User: The target is Peptidase A2 domain-containing protein, from unclassified Elusimicrobiota.

Target sequence: MHFVRFRYQRRKSLILGIVLRPIVSIKVYSKNSVIIVDDVLADTGADITVLPRNLGELLVDDITKGKYVEIKGVVPSANLISYIHHFKIKLGEKIFPVPVAVADSDNVPPILGRCKALDLFNVKFNKGREVIFLGDNKEHNR

Starting minibinder sequence: MRFRVAYRGPEVTVFVNVIRIRRPDGDGEFLRLQFFLRYRDADGQLVREYFPRIVPADPETVRRAFREALRRGRAIARAIRRARRR

Here is the predicted structure of the unmutated complex.
Amino acid sequence: MHFVRFRYQRRKSLILGIVLRPIVSIKVYSKNSVIIVDDVLADTGADITVLPRNLGELLVDDITKGKYVEIKGVVPSANLISYIHHFKIKLGEKIFPVPVAVADSDNVPPILGRCKALDLFNVKFNKGREVIFLGDNKEHNR
Amino acid sequence: MRFRVAYRGPEVTVFVNVIRIRRPDGDGEFLRLQFFLRYRDADGQLVREYFPRIVPADPETVRRAFREALRRGRAIARAIRRARRR
């Protein structure tokens, strides 16, 4: 049973021109509002979910109150300074808490990583055309 | 960093932040256009929709990206107005 499905989206690649990417849409909840993030890369190579600083500043008053970390592999030339916060995220109909690295840079893409996010689902990257989140939160999560 | 207002209407405001990106292998530039829309939905919930685009820095392509963002904003504004007429 499909939980939710996203068609890959055409995006500019700085190296390859135009590529198809597994782009998903999520809602990120703050105390006072919701942010719909429509251009989130579902990235099995990312340990943790990442949001750019300017988006994080819409979610919390002080991003530096999060846990300081440095993340490798998100930017080509240096570690990415980030602050970990926990947000509720909605993907399809499921709402769940996710650790999110709010980057100390506006120049990063939003990324849905593995920890407490992709790893909650059976995820099928189907033929370079769609990404499918399979399963249910019920007794079949074994 | 602050988003700048690209369009302000009674139902929706469109914001943008523009970041210049140098190509790794060439002399051209790309722009990361970080758009977001701000509005209240039918239940009064404050909603922000974030959709970035990476485009070549040529004027026609950039104008097309801005038109897409404004089109999204106008569609949301129409939906809000329709909900109010009930």
């Amino acid at each position: 049973m499909h939980f939710v499905r996203f068609r890959y989206q055409r995006r500019k690649s700085l190296i390859l021109g135009i590529v198809l990417r597994p782009i998903v849409s999520i809602k990120v909840y703050s105390k006072n509002s919701v942010i719909i993030v429509d251009d989130v890369l579902a990235d099995t190579g990312a340990d943790i979910t990442v949001l750019p600083r300017n988006l994080g500043e819409l979610l919390v008053d002080d991003i530096t109150k999060g846990k300081y970390v440095e993340i490798k592999g998100v930017v080509p030339s240096a570690n990415l300074i980030s602050y970990i916060h926990h947000f509720k995220i909605k993907l399809g109909e499921k709402i769940f808490p996710v650790p999110v690295a709010v980057a100390d840079s506006d120049n990063v893409p939003p990324i849905l990583g593995r920890c407490k996010a992709l790893d909650l689902f059976n995820v099928k990257f189907n033929k370079g055309r769609e990404v499918i989140f399979l399963g249910d939160n019920k007794e079949h999560n074994r | 960093m602050r988003f700048r207002v690209a369009y302000r209407g009674p139902e929706v405001t469109v914001f943008v932040n523009v970041i210049r990106i140098r190509r790794p292998d060439g002399d051209g530039e790309f722009l990361r256009l970080q758009f977001f829309l701000r509005y209240r939905d039918a239940d009064g919930q404050l909603v922000r929709e974030y959709f970035p685009r990476i485009v070549p820095a040529d004027p026609e392509t950039v104008r097309r990206a801005f038109r897409e963002a404004l089109r999204r904003g106008r569609a949301i504004a129409r939906a809000i107005r329709r909900a109010r007429r009930r």

Reply: All structures here, and every verdict on whether a mutation helps, harms or preserves binding, are computed rather than measured.

User: What happens on mutating the binder's tyrosine 50 to phenylalanine and phenylalanine 51 to lysine?

Reply: The pair is computed to be strongly unfavorable, so the starting design remains the current lead. In binder strand 4, Tyr50 makes backbone hydrogen bonds with target Ile36 and Asp38 and rests against target Leu55 and Pro110, while Phe51 only grazes Asp38. The variant has no reliable predicted placement. Either the lost hydroxyl or the new charge could be responsible.

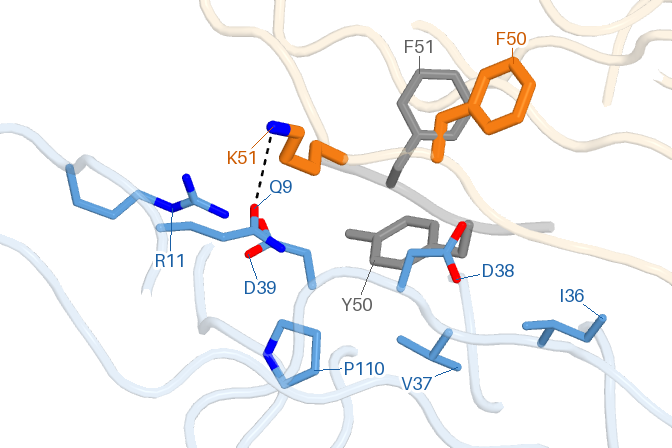
Tyrosine 50 to phenylalanine and phenylalanine 51 to lysine, with old side chains gray, new ones orange, and target residues including Ile36, Asp38 and Pro110 blue. Dashes in these pictures mark polar contacts in a single prediction; a bond that most other predictions lack is treated as absent in the text.

User: What about arginine 32 to threonine?

Reply: This is computed to be highly unfavorable and is dropped. Arg32, in binder strand 3, lies against target Asn107 and hydrogen-bonds to it. With threonine, no dependable complex emerges, plausibly because its short side chain cannot reach that partner.

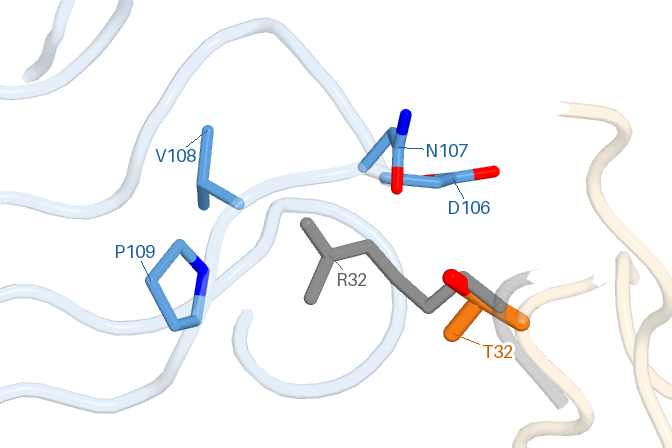
Arginine 32 to threonine, beside target Asp106, Asn107 and Val108.

User: And glutamine 34 to glutamate?

Reply: It too is computed to be strongly unfavorable, and the current lead stands. Gln34, in binder strand 3, hydrogen-bonds to target Asn54 and the backbone of target Asp106. The variant cannot be placed with confidence. Glutamate has a similar shape but loses the amide's donor and brings negative charge near Asp106, which may explain the result.

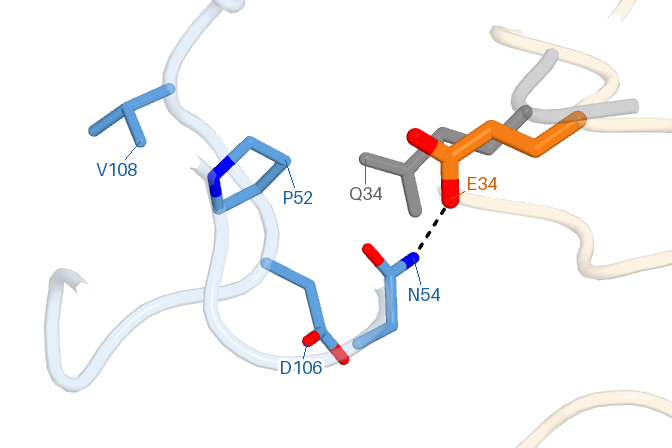
Glutamine 34 to glutamate, near target Asn54 and Asp106.

User: How does isoleucine 21 to leucine fare?

Reply: Computed to be favorable, this variant becomes the current lead. In binder strand 2, Ile21 brushes target Leu14 and Asn107, whereas leucine brushes only Asn107. Elsewhere, binder Gln45 gains a hydrogen bond to the backbone of target Asn32, and binder Arg32 loses its packing against Asn107. These shifts do not clearly explain the gain.

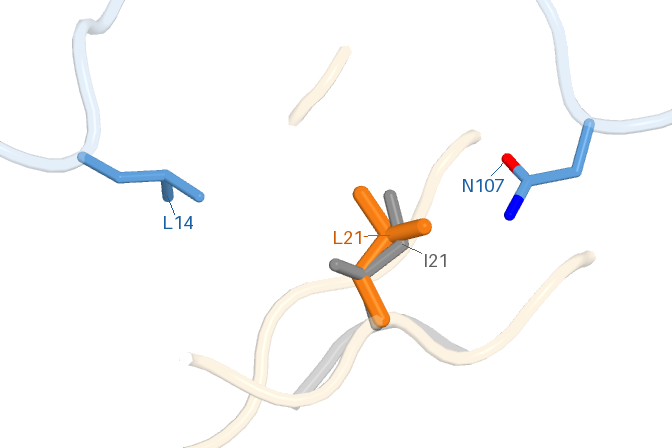
Isoleucine 21 to leucine, with target Leu14 and Asn107.

User: What of asparagine 17 to arginine with glutamate 49 to leucine?

Reply: Together they are computed to be unfavorable and are set aside. In binder strand 2, Asn17 skims target Asn54 and Asp106. Arginine forms a salt bridge with Asp106, but binder Arg2 loses its own, so one bridge may merely replace another. In strand 4, Leu49 keeps glutamate's contact with target Ile36 and removes a like charge near target Asp38. Neither mutation's effect is isolated.

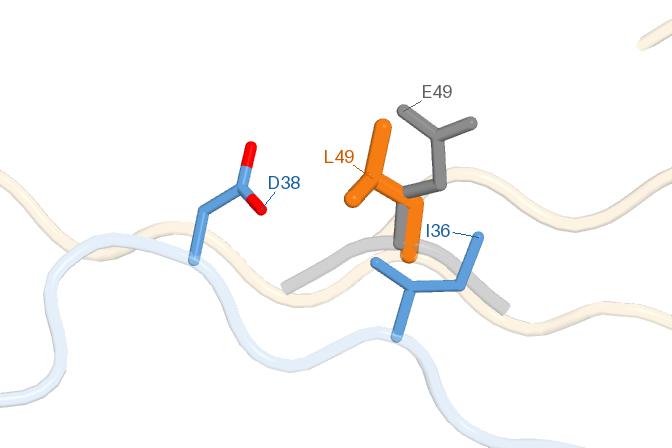
Glutamate 49 to leucine, beside target Ile36 and Asp38.

User: And tyrosine 39 to isoleucine with leucine 46 to tryptophan?

Reply: That combination is computed to be very unfavorable, so neither is kept. Tyr39, in binder strand 3, lightly touches target Ile36, and Leu46, in strand 4, pairs its backbone with target Val34. The variant yields no trustworthy complex. A bulky tryptophan might disturb the pairing, or losing tyrosine might unsettle the binder's fold.

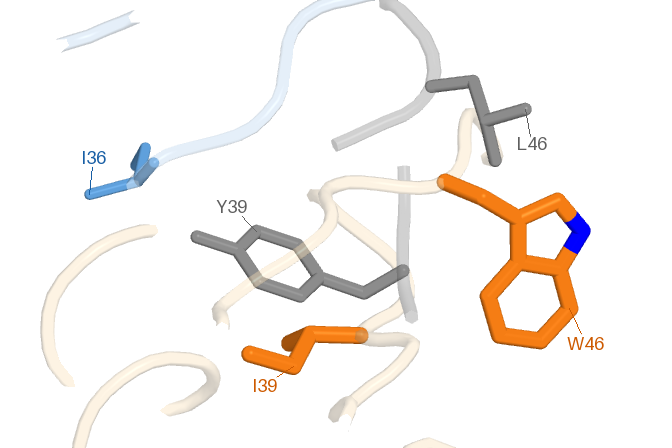
Leucine 46 to tryptophan and tyrosine 39 to isoleucine, overlaid on the current lead's pose near target Ile36.

User: What does arginine 72 to tyrosine do?

Reply: Its effect is computed to be strongly unfavorable, and arginine stays. From binder helix 1, Arg72 forms a salt bridge with target Asp38. Neutral tyrosine cannot, and the variant's placement becomes uncertain, suggesting that this charge pair matters.

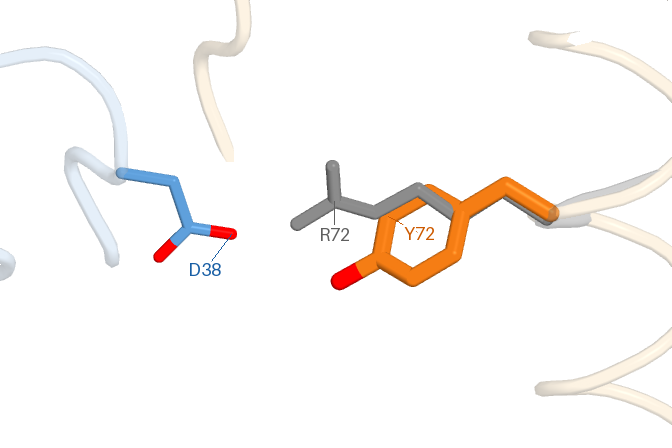
Arginine 72 to tyrosine, superimposed on the current lead's pose beside target Asp38.

User: How about arginine 23 to lysine plus phenylalanine 51 to leucine?

Reply: The current lead holds, as this variant is computed to be unfavorable. Arg23, in a binder loop, grazes target Leu14, while lysine makes no lasting contact. Binder Leu51 sits more closely against target Asp38 than phenylalanine does, but binder Arg72 loses its salt bridge there. Trading a charged partner for a nonpolar neighbor probably suits that aspartate poorly.

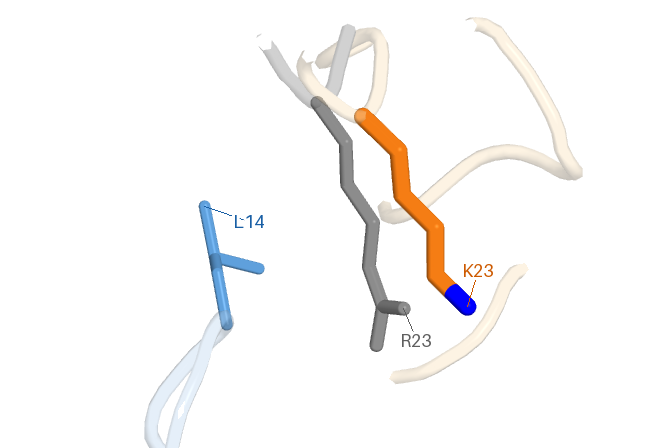
Arginine 23 to lysine, near target Leu14.

User: And phenylalanine 30 to tryptophan?

Reply: This is computed to be unfavorable and is not adopted. Phe30, in binder strand 3, lies against target Leu14, and tryptophan reaches target Lys12 as well. The contacts do not explain why the larger ring does worse.

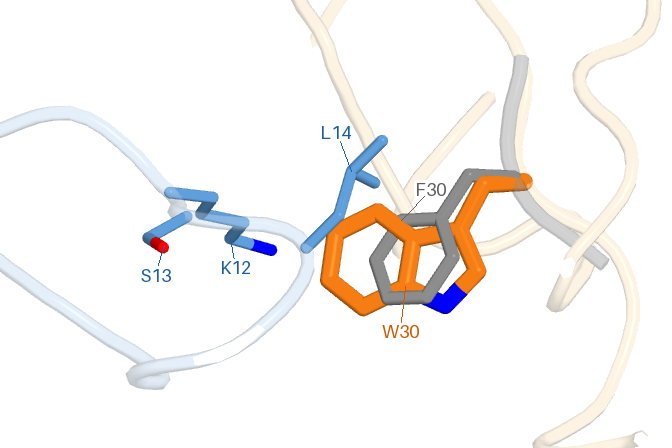
Phenylalanine 30 to tryptophan, with target Lys12, Ser13 and Leu14.

User: What comes of proline 52 to glutamate and proline 56 to aspartate?

Reply: The pair is computed to be strongly favorable, and both enter the current lead. In binder strand 4, Pro52 rests on target Asp39 and Pro56 on target Lys12. Glu52 keeps its contact and adds a backbone hydrogen bond to Asp39, while Asp56 forms a salt bridge with Lys12. Binder Arg53 also gains a bridge to Asp39. Supplying the backbone NH that proline lacks and complementing the lysine's charge may both help.

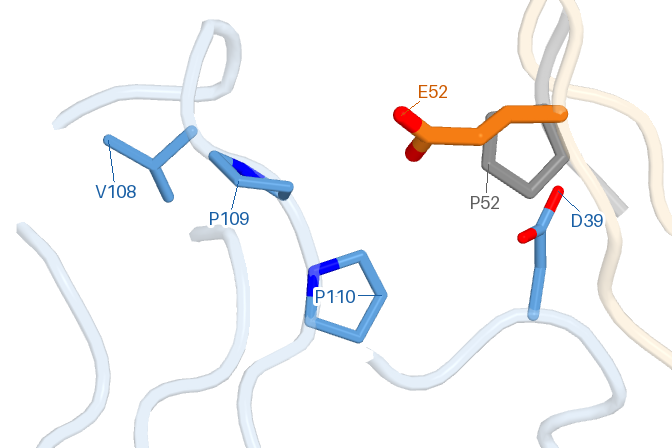
Proline 52 to glutamate, near target Asp39, Pro109 and Pro110.

User: What about isoleucine 80 to leucine?

Reply: It is computed to be about neutral and is not carried forward. Neither side chain, in binder helix 1, steadily touches the target.

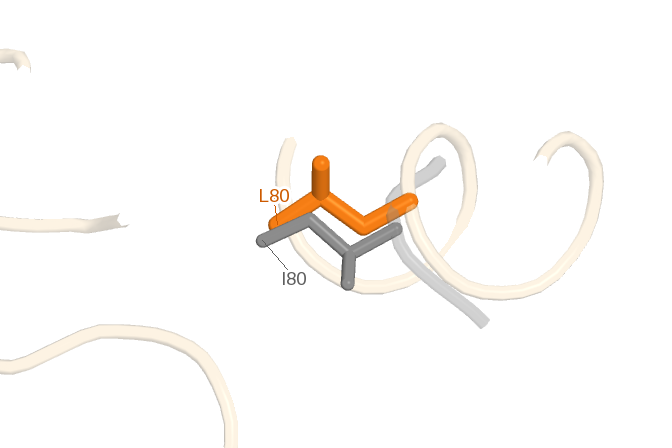
Isoleucine 80 to leucine, with no target residue near enough to draw.

User: And arginine 53 to proline?

Reply: Proline here is computed to be highly unfavorable, so the current lead is unchanged. Arg53, in binder strand 4, bridges to target Asp39 despite the like charge of nearby target Arg11. The variant has no reliable docking arrangement. Proline removes the charge and may also distort the strand.

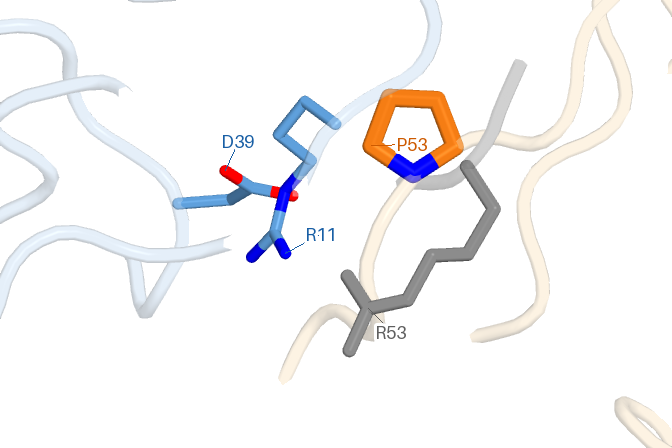
Arginine 53 to proline, overlaid on the current lead's pose with target Arg11 and Asp39.

User: How do glutamine 45 to isoleucine and glutamate 49 to leucine fare?

Reply: They are computed to be favorable together and join the current lead. In binder strand 4, Gln45 touches target Ser33 and hydrogen-bonds to the backbone of target Asn32, whereas isoleucine just brushes target Val34. Binder position 49 keeps its contact with target Ile36. Nonpolar side chains may suit this hydrophobic stretch, but Leu49 also appears in an unfavorable pair, so it cannot be credited alone.

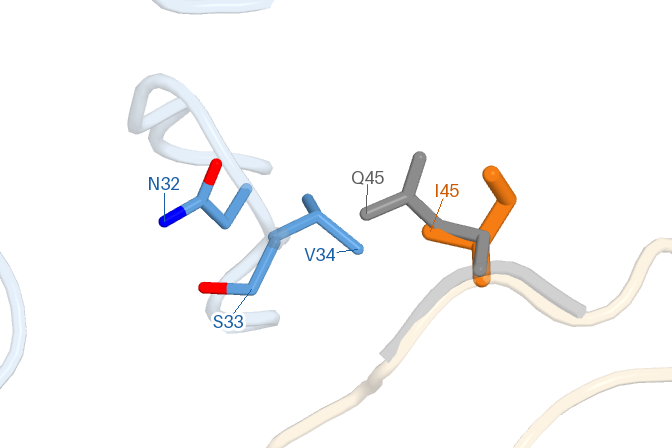
Glutamine 45 to isoleucine, beside target Asn32, Ser33 and Val34.

User: What does arginine 86 to glutamine do?

Reply: Predicted binding is essentially unchanged, and the current lead stays. This is the binder's terminal residue, and neither side chain holds a target contact.

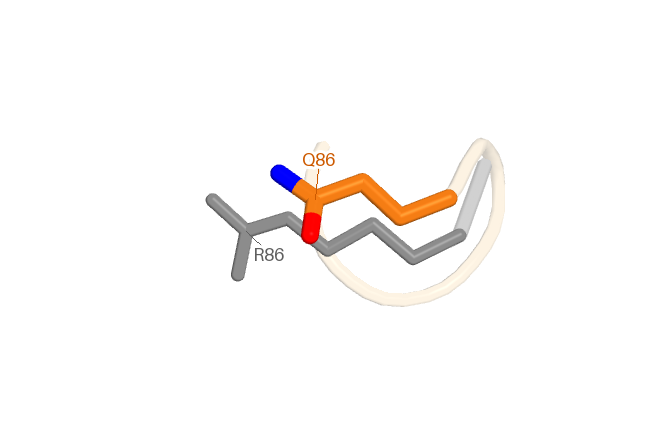
Arginine 86 to glutamine, with no target residue within drawing range.

User: And arginine 48 to methionine?

Reply: The swap is computed to be roughly neutral and is left out. In binder strand 4, both residues make backbone hydrogen bonds with target Val34 and Ile36 and lean on target Leu58. Binder Phe36 also gains contact with target Asn54. Position 48 seems to work through its backbone and long side chain rather than its charge.

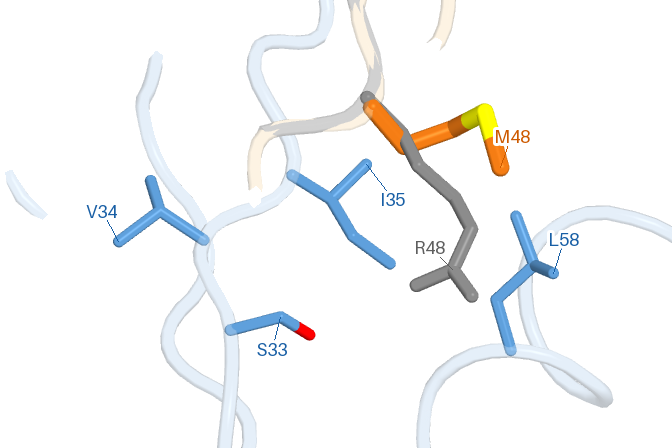
Arginine 48 to methionine, with target Val34, Ile35 and Leu58.

User: What about isoleucine 54 to tyrosine?

Reply: Tyrosine is computed to be unfavorable, so isoleucine remains. Ile54, in binder strand 4, packs against target Lys12, while tyrosine only skims target Lys12 and Pro109. Binder Arg32 trades its hydrogen bond with target Asn107 for bonds to the target backbone at Asp106 and Val108, and binder Gln34 loses its bond to Asp106. The larger ring may be shifting the fit.

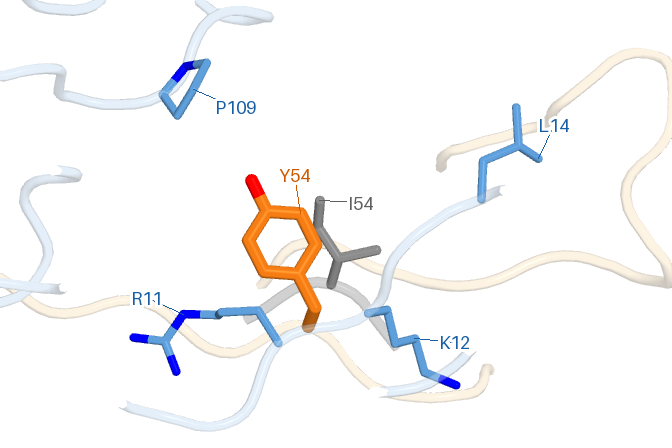
Isoleucine 54 to tyrosine, near target Arg11, Lys12 and Pro109.

User: And phenylalanine 51 to histidine with isoleucine 54 to glutamate?

Reply: This variant is computed to be unfavorable and is discarded. Binder Phe51 grazes target Asp39, and histidine grazes target Asp38 too. Binder Glu54 hardly reaches target Lys12, which also loses its packing with binder Phe30. No salt bridge compensates, so looser packing around the lysine is a possible cause.

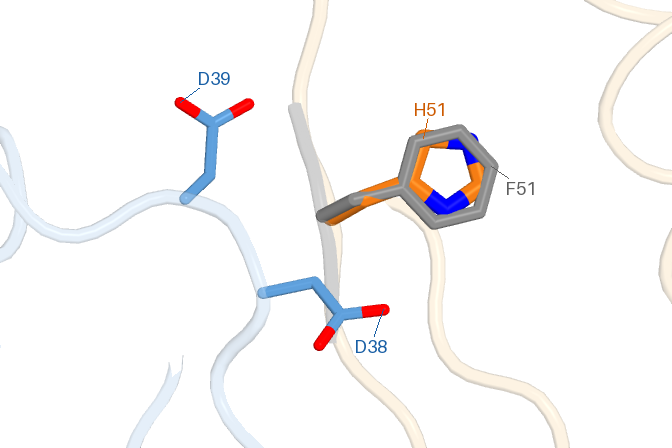
Phenylalanine 51 to histidine, beside target Asp38 and Asp39.

User: How about phenylalanine 30 to leucine with phenylalanine 51 to tryptophan?

Reply: The result is computed to be about neutral, leaving the current lead in place. Binder Leu30 preserves the packing against target Lys12 and Leu14, and binder Trp51, like phenylalanine, only brushes target Asp39. Binder Arg48 and Leu49 gain contacts with target Ile35 and Asp38 respectively, while binder Arg23 approaches the like-charged Lys12. These changes may offset one another.

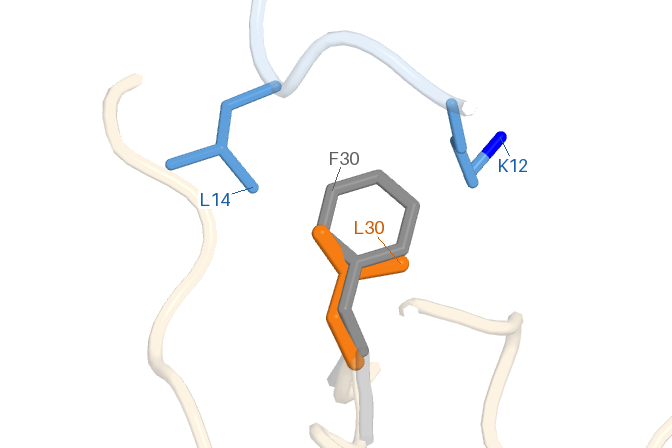
Phenylalanine 30 to leucine, with target Lys12 and Leu14.

User: Which design is best overall?

Reply: It carries isoleucine 21 to leucine, glutamine 45 to isoleucine, glutamate 49 to leucine, proline 52 to glutamate and proline 56 to aspartate. It is computed to be far more favorable than the start, with a confidently predicted interface.

Final sequence: MRFRVAYRGPEVTVFVNVIRLRRPDGDGEFLRLQFFLRYRDADGILVRLYFERIVDADPETVRRAFREALRRGRAIARAIRRARRR

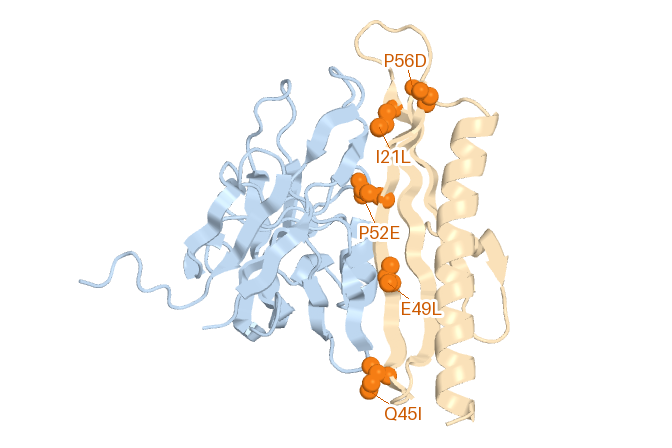
The whole final complex, with the target pale blue, the binder pale orange and side chains that differ from the start as orange spheres.

User: What does this target want from a binder?

Reply: The predictions favor a strand whose backbone, at binder positions 46, 48 and 50, pairs with target Val34, Ile36 and Asp38, with a free backbone NH at 52 for target Asp39. Along it, nonpolar Val47 and Leu49 cover target Ile36, Tyr50 meets target Leu55 and Pro110, and either arginine or methionine serves at 48.

Around that strand, they favor complementary charges: binder Arg72, Arg53 and Asp56 opposite target Asp38, Asp39 and Lys12 respectively. Binder Arg32 and Gln34 supply hydrogen bonds to target Asn107, Asn54 and Asp106. Near target Lys12 and Leu14, moderately sized hydrophobic residues fare best, with phenylalanine or possibly leucine at binder position 30 and isoleucine at 54.

The predictions argue against proline at binder position 53, threonine at 32, glutamate at 34, tyrosine at 72 and oversized rings at 30 or 54. They also caution against adding a contact that displaces an existing salt bridge.